# A nanobody against the ribonuclease P protein component

The nanobody covered a surface of helix, strand and loop residues on the ribonuclease P protein component of a Gammaproteobacteria bacterium. Arginines and lysines lay there among aromatic and aliphatic side chains. All structures and outcomes here were computed, with no affinity measurements behind them.

Target: MVAEWSFPRTRKLRKPDEFGRVYRDNQHRVRGQYFTVLAFSRFREVDNNCAGDTIRQSIGVTRLGVVVSKKVSKLAVQRNRIKRLIRESFRHQDFLPKGVDFVVIAKPKASQASNEQLVKELTDLWKKVHRRCATYSSP

Starting nanobody: QVQLVESGGGLVQAGGSLRLSCAASGSFGDDLYMGWYRQAPGKQRELVAAIFGLDLTEYADSVKGRFTLSRDNAKNTVYLQMNSLKPEDTAVYYCNVHSDRSYWGQGTQVTVSS

In silico complex, binder last:
Amino acid sequence: MVAEWSFPRTRKLRKPDEFGRVYRDNQHRVRGQYFTVLAFSRFREVDNNCAGDTIRQSIGVTRLGVVVSKKVSKLAVQRNRIKRLIRESFRHQDFLPKGVDFVVIAKPKASQASNEQLVKELTDLWKKVHRRCATYSSP
Amino acid sequence: QVQLVESGGGLVQAGGSLRLSCAASGSFGDDLYMGWYRQAPGKQRELVAAIFGLDLTEYADSVKGRFTLSRDNAKNTVYLQMNSLKPEDTAVYYCNVHSDRSYWGQGTQVTVSS
């Protein structure tokens, strides 16, 4: 039984400079009708002491930033509904790459969509961005 | 293709004000990042201020409280209002727009005399 442990629920992007880093430096961007997902993989070079060479290694925990502005809805209850669906969809991912900052940006159309429509698209977008992160950070 | 038009630089005495503008042409999504960097002679280019998403902003610590960034979404234009200018603000200011890649303006000189 694999425990649901891969990412603490309290790991959020909070500071504007953290969001700004993802907006300007992301390696992967996937867009849908209701959302855009940006992914910024963090790496550092480390010495491979056994081989004496330098390799890139993902560092830190994976984090999530959520952007649902008042242009999506002026109603706080609606913005909170969309934020909750985004966070819930993130937690349902079976396996996430380590060391990635994700930003999910809601589009104005999201306010008019059903929960089922939003969750379906989020699931599709998480699959797409995960595939791109996997090929980028391979082997 | 994105084209950037910068304006508003010049010479000003310390304590004065300038307003830079940067108009971007092209089609941009909800992931747009727009802002200003500056480079003084002999120094590395540094962030001054940026706006991204609909209303998120970041500022360099050295300009907080003196500079204000705003955006006119209808014109895809950002404005940098620079108040209480100091000689150390003297630099070439570059507009930066990032979406699928980074686009840079040609730069505009700001000179603050004491």

Numbering is sequential along each chain, rather than by an antibody scheme. Every substitution was made in the nanobody, and each variant was compared with the incumbent, the best design up to then.

## 1. CDR2 positions 52 and 56

F52V+L56Y ranked far lower than the starting design and gave no reliable pose. F52 had lain against target P16, F19, G20 and Y23, with L56 also touching F19. Valine may have covered too little of this patch, or tyrosine may have crowded it.

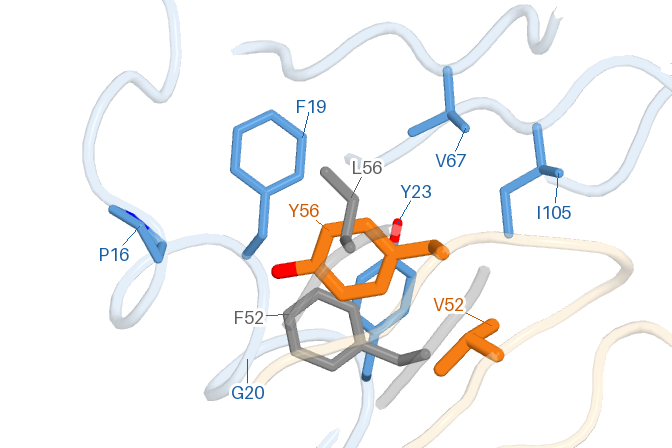
F52V+L56Y near target P16, F19, G20 and Y23, with old side chains gray, new ones orange and target residues blue. Only one of the repeated predictions is pictured each time, with dashes for its possible hydrogen bonds; the discussion ignores those that don't recur across predictions.

## 2. CDR1 positions 30 and 33

D30F+Y33W also ranked far lower, with no dependable placement. D30 had hydrogen-bonded to target T36 and touched I105 and K107, while Y33 had rested on target G20, Y23 and R24, hydrogen-bonding to the last. Losing these polar contacts or adding bulk could have been responsible.

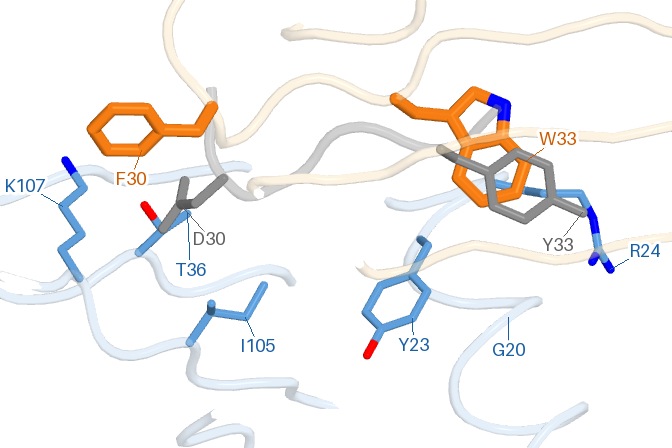
D30F+Y33W near target G20, Y23, R24, T36, I105 and K107.

## 3. CDR2 position 54 and CDR3 position 99

L54Y+S99T ranked higher and became the incumbent. Y54 met target S69 and K71 as leucine had, and T99 kept the backbone hydrogen bond to target R29. A tyrosine ring can lie along a lysine's hydrocarbon stem, but the contacts did not explain the gain. Some even disappeared, including Y33's hydrogen bond to target R24.

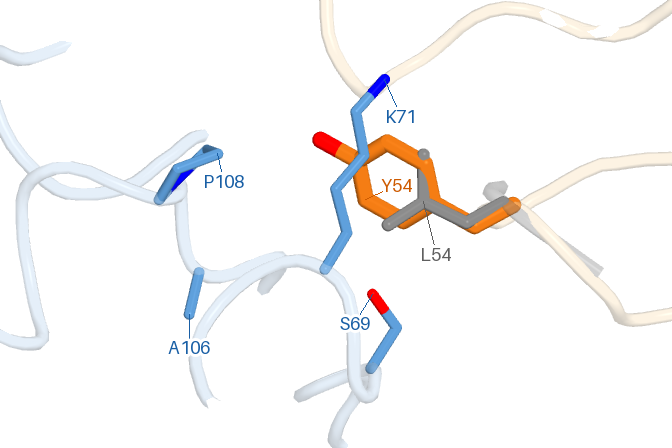
L54Y beside target S69 and K71.

## 4. CDR2 position 58 and CDR3 position 98

E58Q+H98R ranked higher and was carried forward. Position 58 traded a salt bridge with target R24 for packing against D17. R98 kept histidine's packing and backbone hydrogen bond at target R24 and added a bond to the N26 backbone. Arginine's reach may have outweighed its proximity to the like-charged target R29, although neither substitution was tested alone.

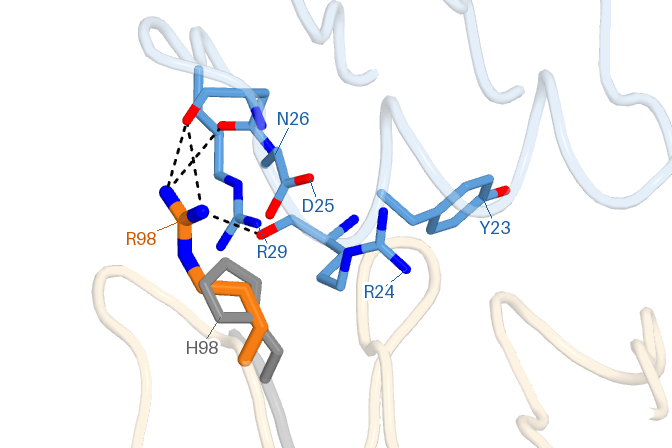
H98R near target R24, N26 and R29.

## 5. CDR1 position 31 and CDR3 position 100

With D31L+D100T, the design ranked far lower and could not be placed with confidence. D31 had formed salt bridges with target R29 and R31, whereas D100 had only grazed R29. Removing two negative charges beside these arginines was the likely cost.

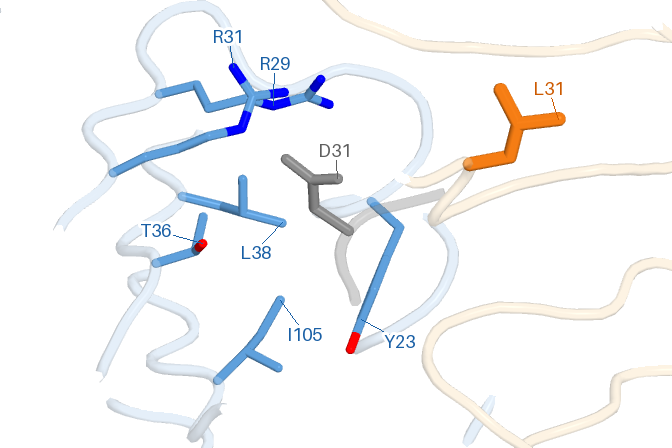
D31L near target R29 and R31, with the variant laid onto the earlier pose.

## 6. CDR1 position 33 and CDR2 position 54

Y33H+Y54M ranked lower. H33 still touched target G20, Y23 and R24, and M54 still met S69 and K71, though nanobody L56 lost contact with target V67. With the substituted residues keeping their partners, the contacts offered little explanation.

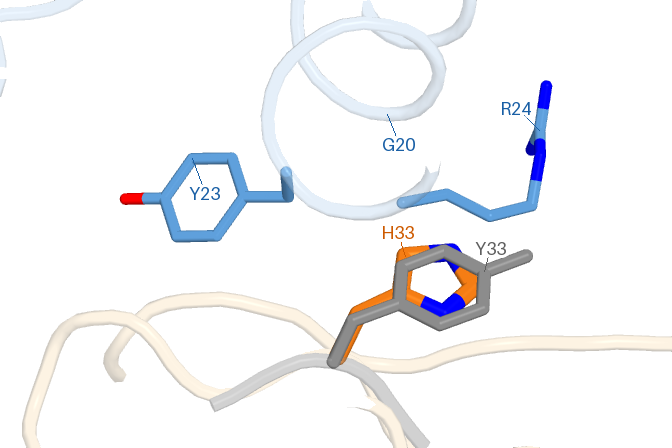
Y33H against target G20, Y23 and R24.

## 7. CDR1 positions 31 and 33

D31I+Y33R ranked far lower, leaving the pose uncertain. Isoleucine could not replace D31's salt bridges, and arginine put a positive charge where Y33 had packed against target R24. Both plausibly suited this basic surface poorly.

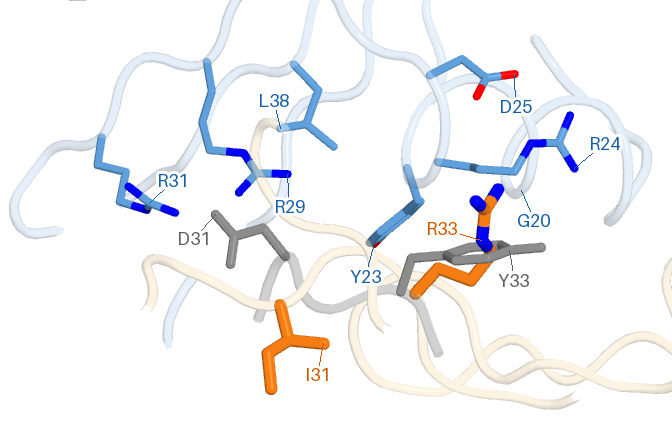
D31I+Y33R near target R24, R29 and R31, with the variant laid onto the earlier pose.

## 8. CDR2 positions 52 and 53

F52P+G53S fell far below the incumbent in rank, and no convincing pose emerged. Proline removed the ring facing the target helix, and serine added a side chain where G53 had just brushed target Y23. Either could also have distorted CDR2.

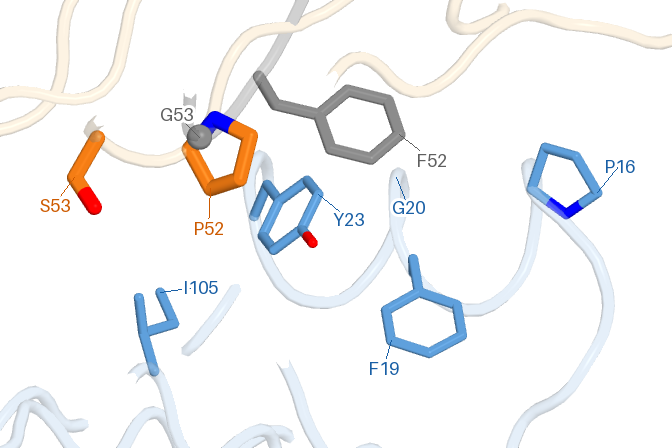
F52P+G53S near target P16, F19, G20 and Y23.

## 9. CDR1 position 30 and CDR3 position 98

D30F+R98G ranked far lower. F30 packed against target K71, K107 and P108, giving up aspartate's contacts with T36 and I105. G98 made no lasting contact, forfeiting arginine's bonds to the target backbone at R24 and N26. The new packing apparently could not offset these losses.

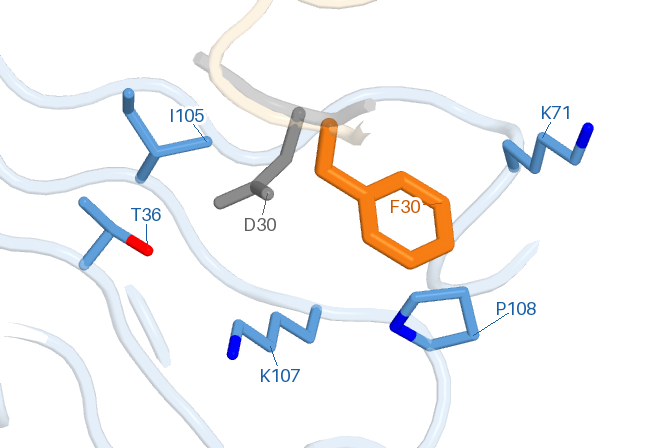
D30F among target T36, K71, I105, K107 and P108.

## 10. CDR1 position 33 and CDR2 position 52

Y33Q+F52M ranked about level, so the incumbent stayed. Q33 left target G20 and Y23 but hydrogen-bonded to R24, while M52 covered F19, G20 and Y23. Elsewhere, nanobody Q58 picked up target P16, and R98 lost both its bond to N26 and its closeness to R29. Flexible, uncharged side chains evidently could stand in for both rings.

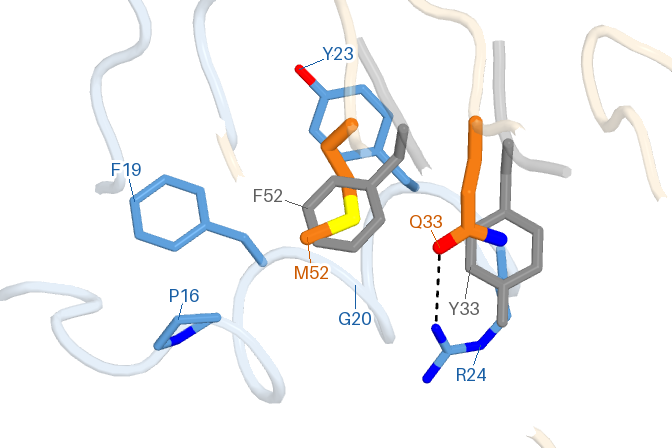
Y33Q+F52M near target F19, G20, Y23 and R24.

## 11. CDR1 position 33 and CDR2 position 52

Y33D+F52I ranked far lower and yielded no trustworthy pose. Both rings facing the target helix were removed again, this time for shorter side chains. Aspartate's charge might have suited target R24, but the pair perhaps lacked the reach of glutamine and methionine.

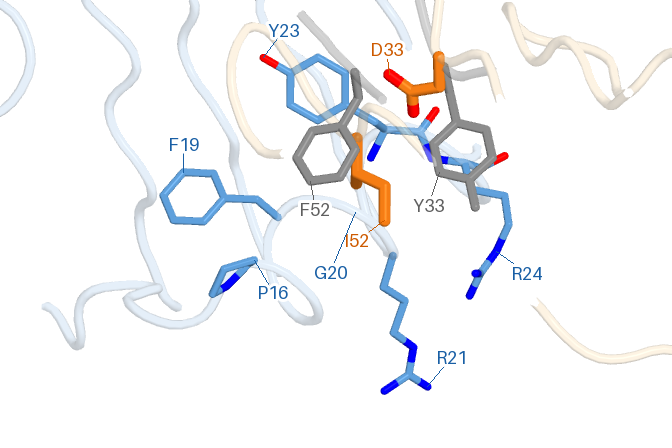
Y33D+F52I near target F19, G20, Y23 and R24, with the variant laid onto the earlier pose.

## 12. CDR2 positions 52 and 54

F52A+Y54K ranked lower. A52 touched only target Y23, and K54 only the like-charged target K71, so reduced packing and repulsion may both have contributed. Because a pose survived with alanine, lost bulk at 52 could not by itself explain the uncertain poses with valine, proline or isoleucine.

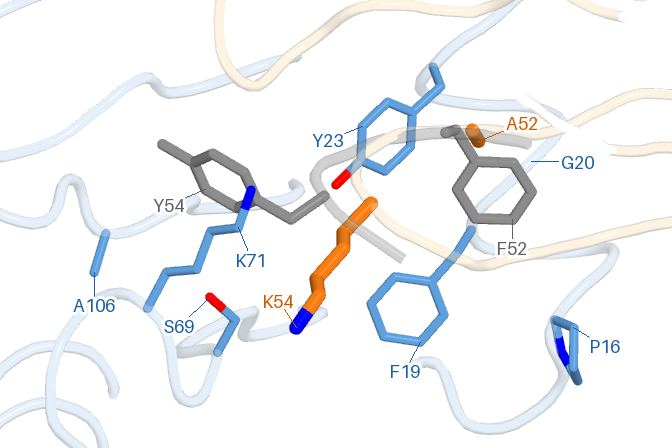
F52A+Y54K near target F19, Y23, S69 and K71.

## 13. CDR1 position 31 and CDR2 position 53

D31E+G53I ranked far lower. E31 kept the salt bridge to target R31, but at R29 a backbone hydrogen bond replaced the ion pair. I53 reached target I105, while nanobody D30 lost T36, I105 and K107. The added bulk may have displaced CDR1.

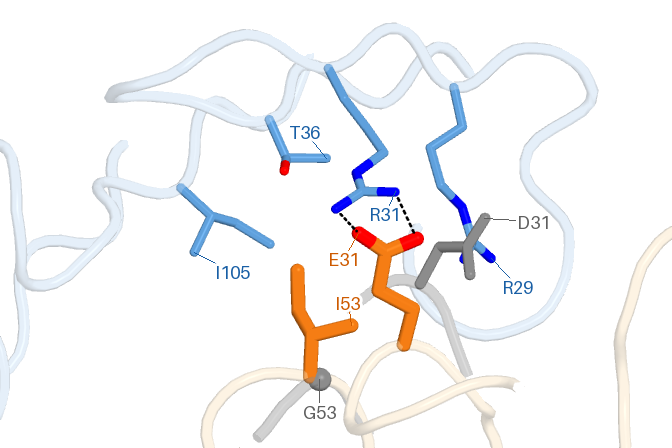
D31E+G53I near target R29, R31, T36 and I105, with the old binder laid onto the new pose.

## 14. CDR2 positions 53 and 58

For G53E+Q58N, the ranking was far lower. The pose shifted, with N58 moving from target D17 to hydrogen-bond with the P16 backbone and E53 only skimming target R31, T36 and I105. Nanobody L47 and F52 gained contacts, but D30 again lost its partners, suggesting little room for a side chain at 53.

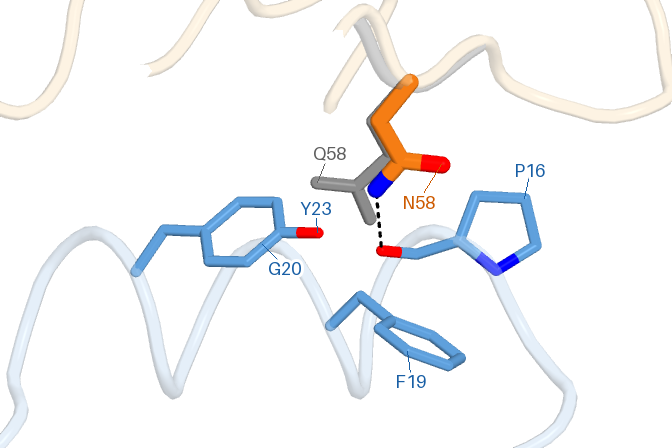
Q58N near target P16 and F19, with the old binder laid onto the new pose.

## 15. CDR1 positions 32 and 34

L32T+M34V ranked higher and replaced the incumbent. T32, like leucine, only brushed target Y23, and neither residue at 34 made steady contact. Nanobody D100, however, gained a salt bridge to target R31, so the smaller side chains may have helped indirectly by repositioning the loops.

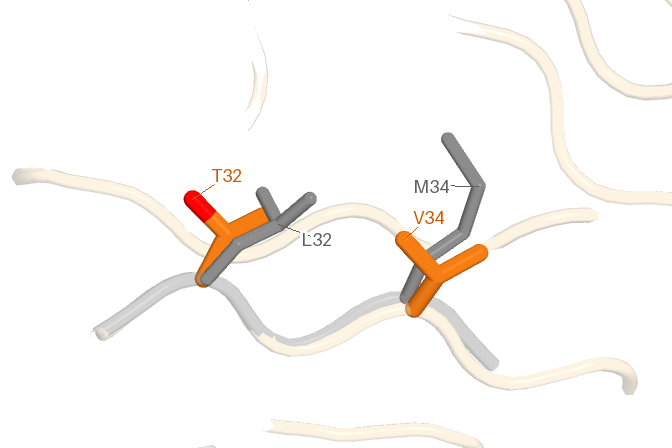
L32T+M34V, with no target residue close enough to be drawn.

## What the predictions favor

The best design carried L32T+M34V+L54Y+E58Q+H98R+S99T. It ranked far higher than the start and had a confidently predicted interface.

Final nanobody: QVQLVESGGGLVQAGGSLRLSCAASGSFGDDTYVGWYRQAPGKQRELVAAIFGYDLTQYADSVKGRFTLSRDNAKNTVYLQMNSLKPEDTAVYYCNVRTDRSYWGQGTQVTVSS

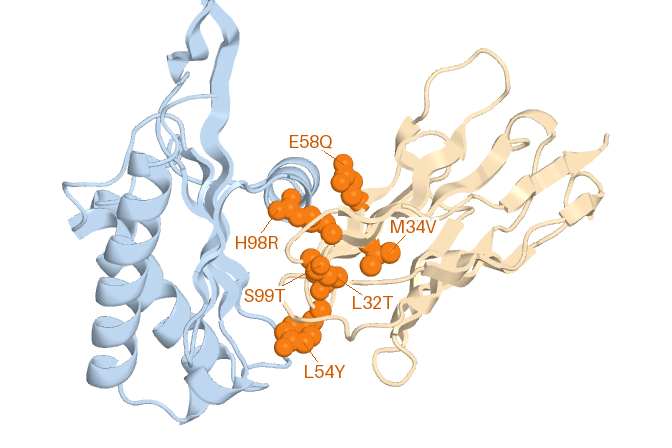
The final complex, with the target pale blue, the nanobody pale orange and side chains that differ from the start as orange spheres.

The predictions favored aspartates at nanobody positions 31 and 100, both pairing with target R29 and R31, and retained D30 against target I105 and K107. The target helix at F19, G20, Y23 and R24 suited nanobody Y33 and F52, with glutamine and methionine a comparable pair, and framework Y37 hydrogen-bonded to R24.

Around these, the preferred design placed Y54 against target S69 and K71, neutral Q58 beside target D17, and the long hydrogen-bond donor R98 at the backbone of target R24 and N26. Smaller residues were favored at 32 and 34.

Substitutions always came in pairs, so individual effects remained inferences. With that caveat, the predictions argued against replacing D31 or G53, putting phenylalanine at 30, using short or branched side chains at 52, and placing positive charges at 33 or 54.